# Mutations in a minibinder against a DUF1064 domain-containing protein

Target sequence: MRRSKSGGHLALGRLKAGQMNRTEAAYADRLRALEHAGEIQWHRFEGIKLRLADSTFYTPDFAVMAADGVMEMHEVKGFWQDDARAKIKIAAAQYPFRFIAVRVKAKKEGGGWDVEEF

Starting 65-residue binder: SPEEQVREFINAAKRADKGYSPDGKIDMMKEFVDSFFNFSKETKKLAKKLEKEYIKEVKKEKAAQ

Co-folded model of the target and the binder:
């Protein structure tokens, strides 16, 4: 694939498949700390791709095994008005897992992570 | 290991299946196991075996109702 003509103003650097963006990497660090502390049993980045309908799929950012043995799907959001919310709602109605979206809080909001359960 | 993860995934779905009808349980588990794209062929075979065992248990329970 060649992009030499459009690279300066149309094409931005893109993450490769399976690569974390900066916010996802920060959340992975938090999950690793929780796992080390025994607060979750394990986690996987893009560990499972859920079928929602014919030709419609949703890959949560993380699959997480909670300490209580309930499986959770965690989605890292760049901002709360992400249109991907529709896929999360459909998955939550279809599968018996916890579906959770997380957003990093700004320092003026006290830092940490906001959590929305579906 | 991948095999342990698949067992844990399937067991989590089994623990949480109370709200489904028997046919709903079967559909849910088939769709869930079909989601295991990121595993080797060998690991997917294990997942299919566990799916078949679960479906057999659900059908046995349905027949006993």

The site on the DUF1064 domain-containing protein combined strand residues W42, L50, M65 and M71 with loop residues I48, Y95, P96 and F97. Alongside this largely hydrophobic surface, the target offered charged R44 and R51 and the backbone from F45 to K49. The binder engaged it through helices 1 and 2 and the loop following each.

All structures and binding effects described here came from computational prediction, not laboratory measurement. Each variant was compared with its parent, the best design at that point. Residues belong to the binder unless identified as the target's.

## 1. M28V

M28, in helix 2, rested against target P96. The M28V variant was predicted to be a far weaker binder than the parent. No reliable complex emerged, but a short, β-branched valine may lack the reach of methionine and suit the helix less well.

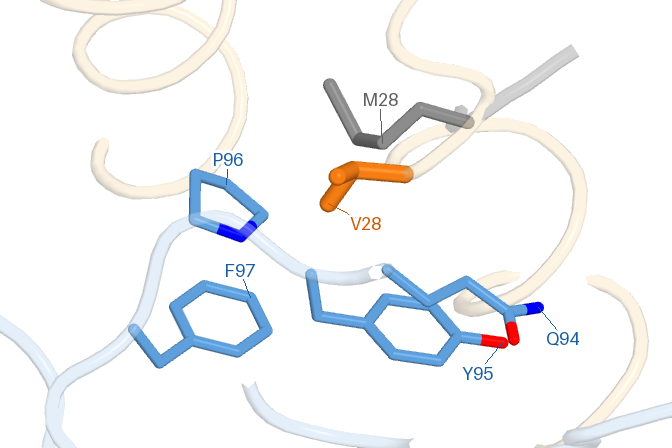
M28V overlaid on the parent's pose near target Q94, Y95, P96 and F97, with the old side chain gray, the new one orange and target residues blue. The close-ups each come from a single predicted structure, whose polar contacts are dashed; the discussion ignores those that don't recur across predictions.

## 2. F9R, A16G and N38L

In helix 1, F9 contacted target W42, I48 and M71, and A16 met target P96; loop residue N38 grazed target E46. With these three mutations, predicted binding dropped steeply. The binder could not be placed with confidence. A charge among hydrophobic residues or a helix-loosening glycine could have contributed, but neither was tested alone.

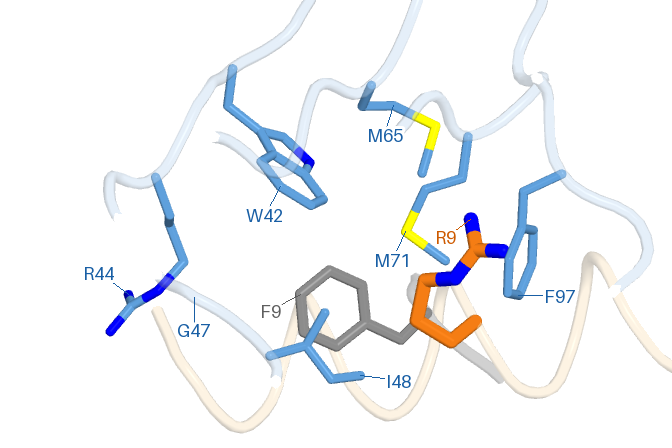
F9R overlaid on the parent's pose near target W42, I48, M71 and F97.

## 3. E8M

E8, in helix 1, lay against target W42 and hydrogen-bonded to it. Compared with the parent, E8M was predicted to bind worse. Its placement was uncertain, though the result suggested that a polar side chain suits this position.

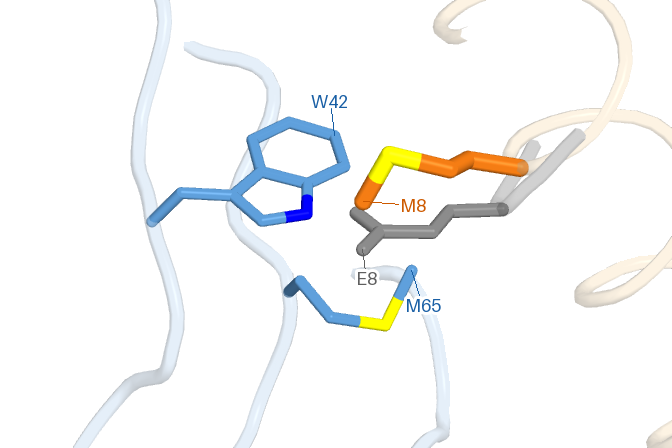
E8M beside target W42 and M65.

## 4. E8L, Y20I and N38V

E8 bonded to target W42 and N38 brushed target E46, while loop residue Y20 touched target P96 and bonded to the backbone of target Q94. The triple variant fell far short of the parent in predicted binding. It gave no dependable pose. All three mutations removed polar groups, and their effects could not be separated.

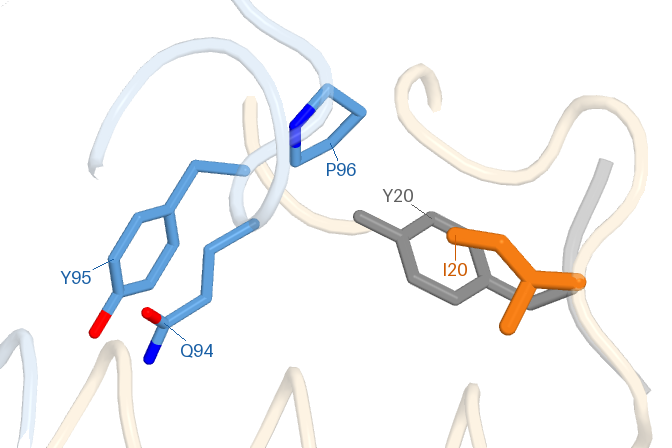
Y20I overlaid on the parent's pose near target Q94, Y95 and P96.

## 5. F9A and F37N

F9 sat against target W42, I48 and M71, and loop residue F37 against target K49 and F57. Under the two mutations, computed binding was far better, and this variant became the parent.

A9 touched only target M71. N37 hydrogen-bonded to the backbone of target E46 and G47 and lay along target G47, I48 and K49, while S35 and N38 gained bonds through their own backbones. Removing two bulky rings may have let the loop settle against the target, although neither mutation could be credited alone.

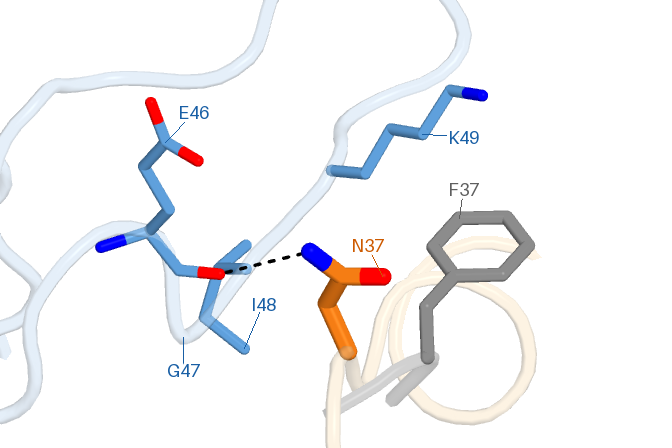
F37N near target E46, G47, I48 and K49, with the old binder overlaid on the new pose.

## 6. E8Q

E8 still hydrogen-bonded to target W42. Once E8Q was in the sequence, predicted affinity was essentially unchanged, and the parent was kept. Q8 bonded to target Q41 and W42 and touched target M65, suggesting that a neutral polar group could replace the charge.

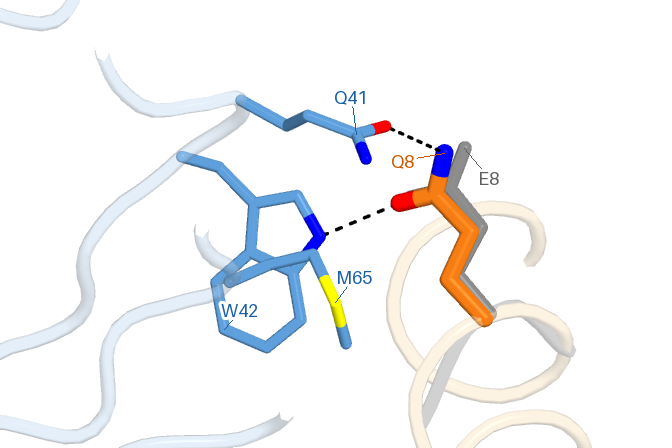
E8Q beside target Q41, W42 and M65.

## 7. A16V

The methyl group of A16 lay against target P96. The A16V variant was modelled as a much weaker binder than the parent. The pose shifted, bringing V16 to target R51 and L52, and N37 lost its packing against target I48 and K49. A side chain branched so near the helix backbone probably fitted poorly against the proline.

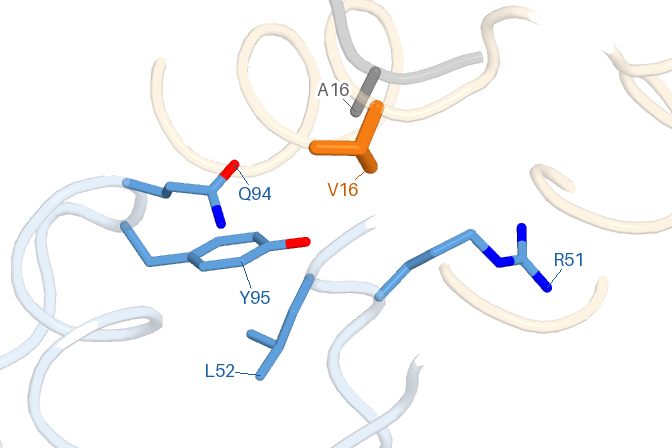
A16V near target R51, L52, Q94 and Y95, with the old binder overlaid on the new pose.

## 8. M28F and N37D

M28 contacted target P96, and N37 engaged the target loop from E46 to K49. When both were mutated, predicted binding fell sharply. F28 reached target Y95 and P96, but D37 lost the bond to the target E46 backbone and the packing against target G47 and I48. Aspartate lacks asparagine's side-chain hydrogen-bond donor and may be repelled by target E46, though this pairing did not isolate its effect.

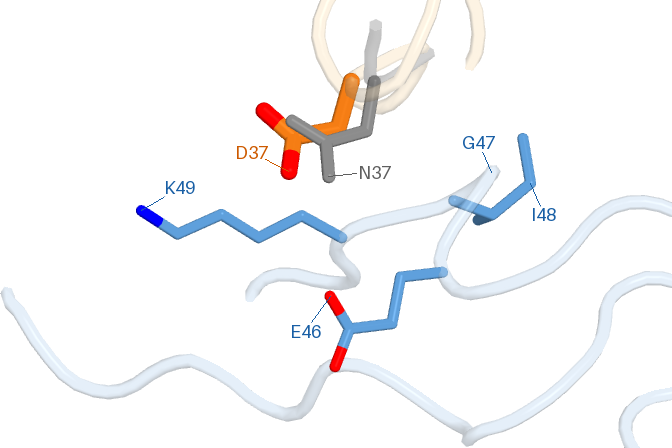
N37D beside target E46, G47, I48 and K49.

## 9. T43E

T43, in helix 3, had no consistent contact with the target. Relative to the parent, T43E was predicted to bind better, and it was carried forward. E43 formed a salt bridge with target R44, and N38 gained bonds to the backbone of target F45 and E46. The longer, acidic side chain plausibly secured this edge, outweighing losses that included the hydrogen bonds of E8 and Y20.

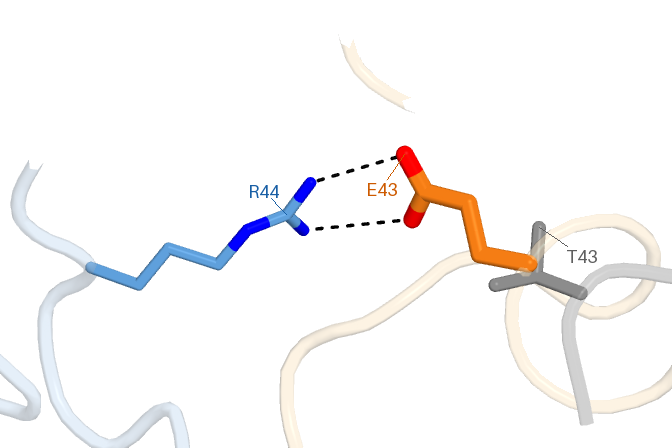
T43E beside target R44.

## 10. A16E and N38H

A16 touched target P96, while N38 bonded to target R44 and the target backbone from F45 to G47. The double variant roughly matched the parent in predicted binding and was not retained. E16 made no persistent contact, whereas H38 bonded to the same residues as N38. Preserving that network may explain the tolerance, though opposing effects could also have cancelled.

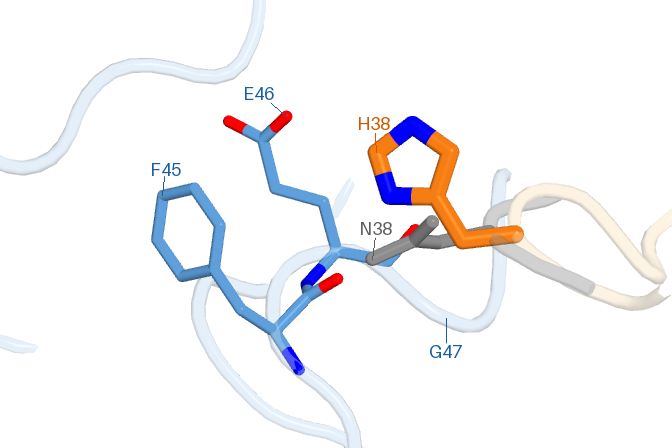
N38H beside target F45, E46 and G47.

## 11. E8D

E8 now only skimmed target Q41, W42 and M65. Under E8D, computed binding was about the same, so the parent stayed. D8 hydrogen-bonded to target W42 and lay against target W42 and M65, but these closer contacts brought no evident benefit.

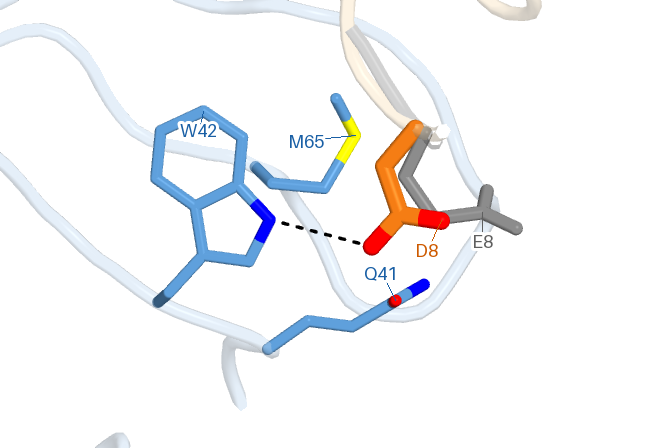
E8D beside target Q41, W42 and M65.

## 12. E8F and S35Y

E8 lay loosely by target W42; S35, in helix 2, touched target L50 and shared a backbone hydrogen bond with target K49. With both aromatic residues introduced, predicted affinity was lower. The binder adopted a different pose in which neither held a contact. Tyrosine may have been too large for the close approach at position 35, and F8 may also have contributed.

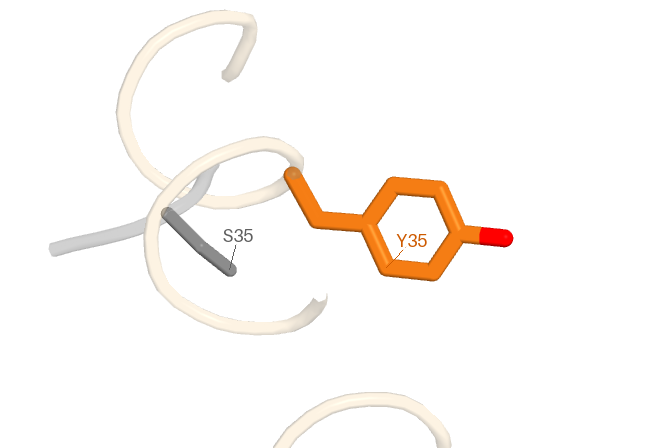
S35Y with the old binder overlaid on the new pose and no target residue near enough to draw.

## 13. A9Y

A9 rested on target W42. The A9Y variant was predicted to be a far weaker binder than the parent. Y9 reached target I48, M71 and F97, but A12, M28 and F32 lost contact with target M65, P96 and I48, respectively. The ring apparently displaced other packing, consistent with a preference for a small residue here.

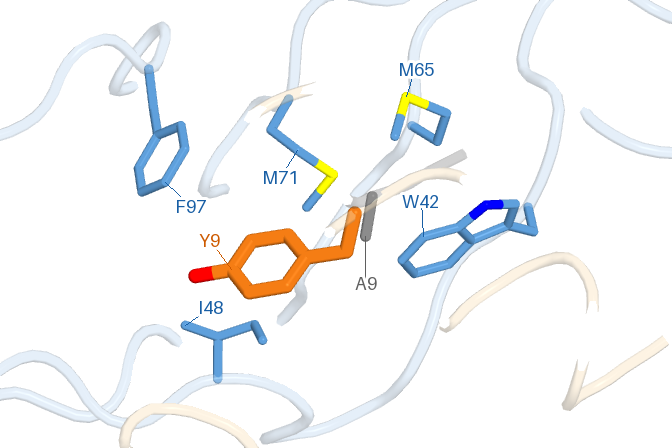
A9Y among target W42, I48, M65, M71 and F97.

## 14. Y20M, F36I and N38D

Y20 grazed target P96, F36 lay on target I48, and N38 bonded along target R44 to G47. With these loop mutations, predicted binding went down greatly. No trustworthy pose was obtained, leaving the cause open; losing aromatic packing and placing an acid near target E46 were both possibilities.

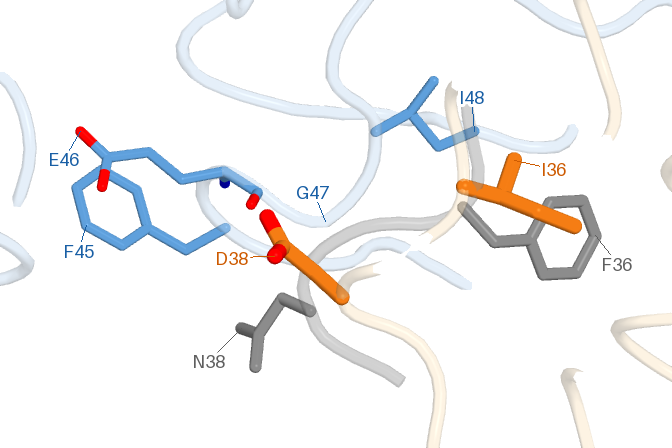
N38D and F36I beside target F45, E46, G47 and I48.

## 15. E8D, D17I and P22A

E8 made only glancing contacts around target W42, and neither D17 in helix 1 nor P22 in helix 2 engaged the target consistently. The variant was predicted to bind better than the parent, and all three mutations were kept.

D8 bonded to and lay against target W42, I17 brushed target P96, and A22 made no regular contact. A13 and M28 gained packing against target F97 and Y95, respectively. Because E8D alone had been neutral, the gain probably involved D17I, P22A or both, perhaps through steadier helices.

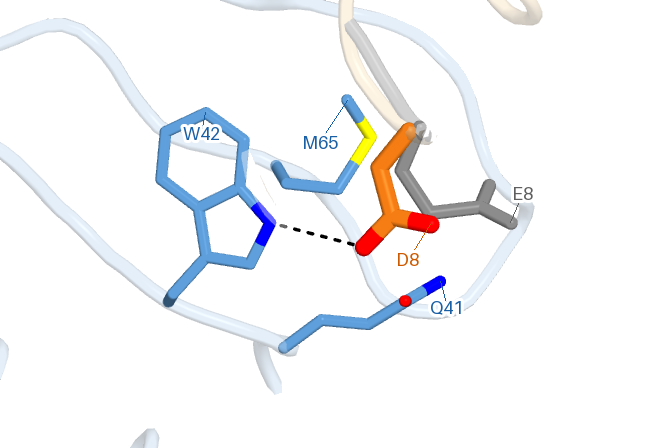
E8D beside target Q41, W42 and M65.

## 16. M28F and N38S

M28 lay against target Y95 and P96, and N38 bonded along target R44 to G47. The binder with both mutations was about level with the parent in predicted affinity and was not adopted. F28 added target F97 to its contacts, and S38 still bonded to the target backbone. This tolerance pointed toward N37D as the liability in variant 8, although the parents differed.

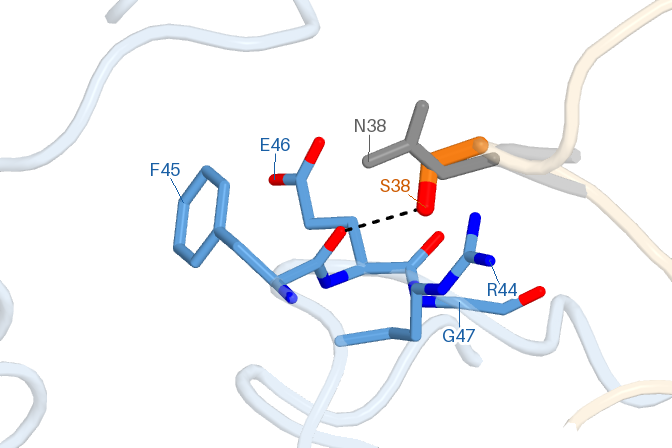
N38S beside target R44, F45, E46 and G47.

## 17. R15K and S35D

R15, in helix 1, hydrogen-bonded to the backbone of target G69, and S35 paired with the backbone of target K49. Under these mutations, predicted binding was far worse. The complex could not be modelled reliably. Lysine's shorter reach or a charge pressed against the target backbone might have been responsible.

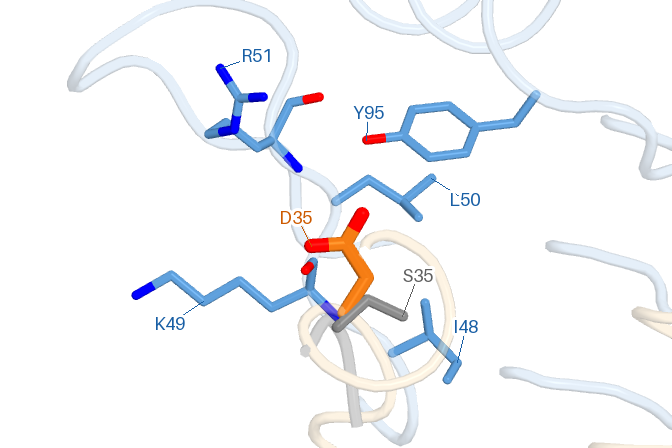
S35D overlaid on the parent's pose near target I48, K49, L50, R51 and Y95.

## Final design

Variant 15 was the best overall and was predicted to bind far better than the starting design. It carried E8D, F9A, D17I, P22A, F37N and T43E.

Final sequence: SPEEQVRDAINAAKRAIKGYSADGKIDMMKEFVDSFNNFSKEEKKLAKKLEKEYIKEVKKEKAAQ

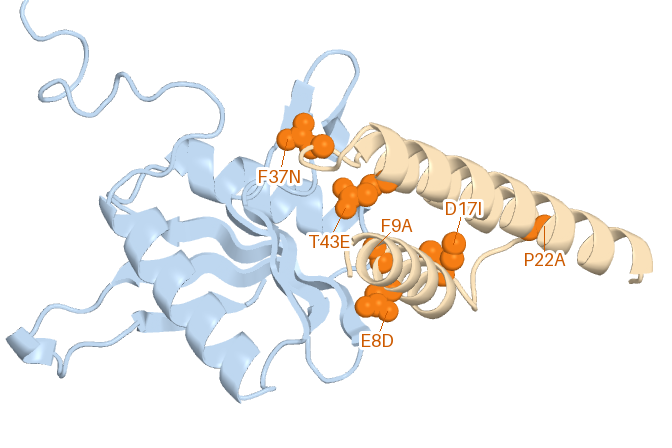
The final complex, with the target pale blue, the binder pale orange and side chains that differ from the start as orange spheres.

## What the target wants from a binder

The predictions favored hydrophobic packing beside a hydrogen-bonded loop. Small residues on helix 1 (A9, A12, A13 and A16) met target W42, M65, F97 and P96, while larger M28, F32 and F36 covered target I48 and Y95 to F97. S35, N37 and N38 followed the target backbone from F45 to K49, where neutral polar side chains fared best. Acidic E31 and E43 paired with target R51 and R44, and R15 bonded to target G69. Position 8 accepted glutamate, aspartate or glutamine.

Single mutations argued against tyrosine at position 9, valine at 16 or 28, and methionine at 8. Aspartate at 35, 37 or 38 and tyrosine at 35 also appeared unfavorable in the predictions, though less certainly, because each came with other mutations.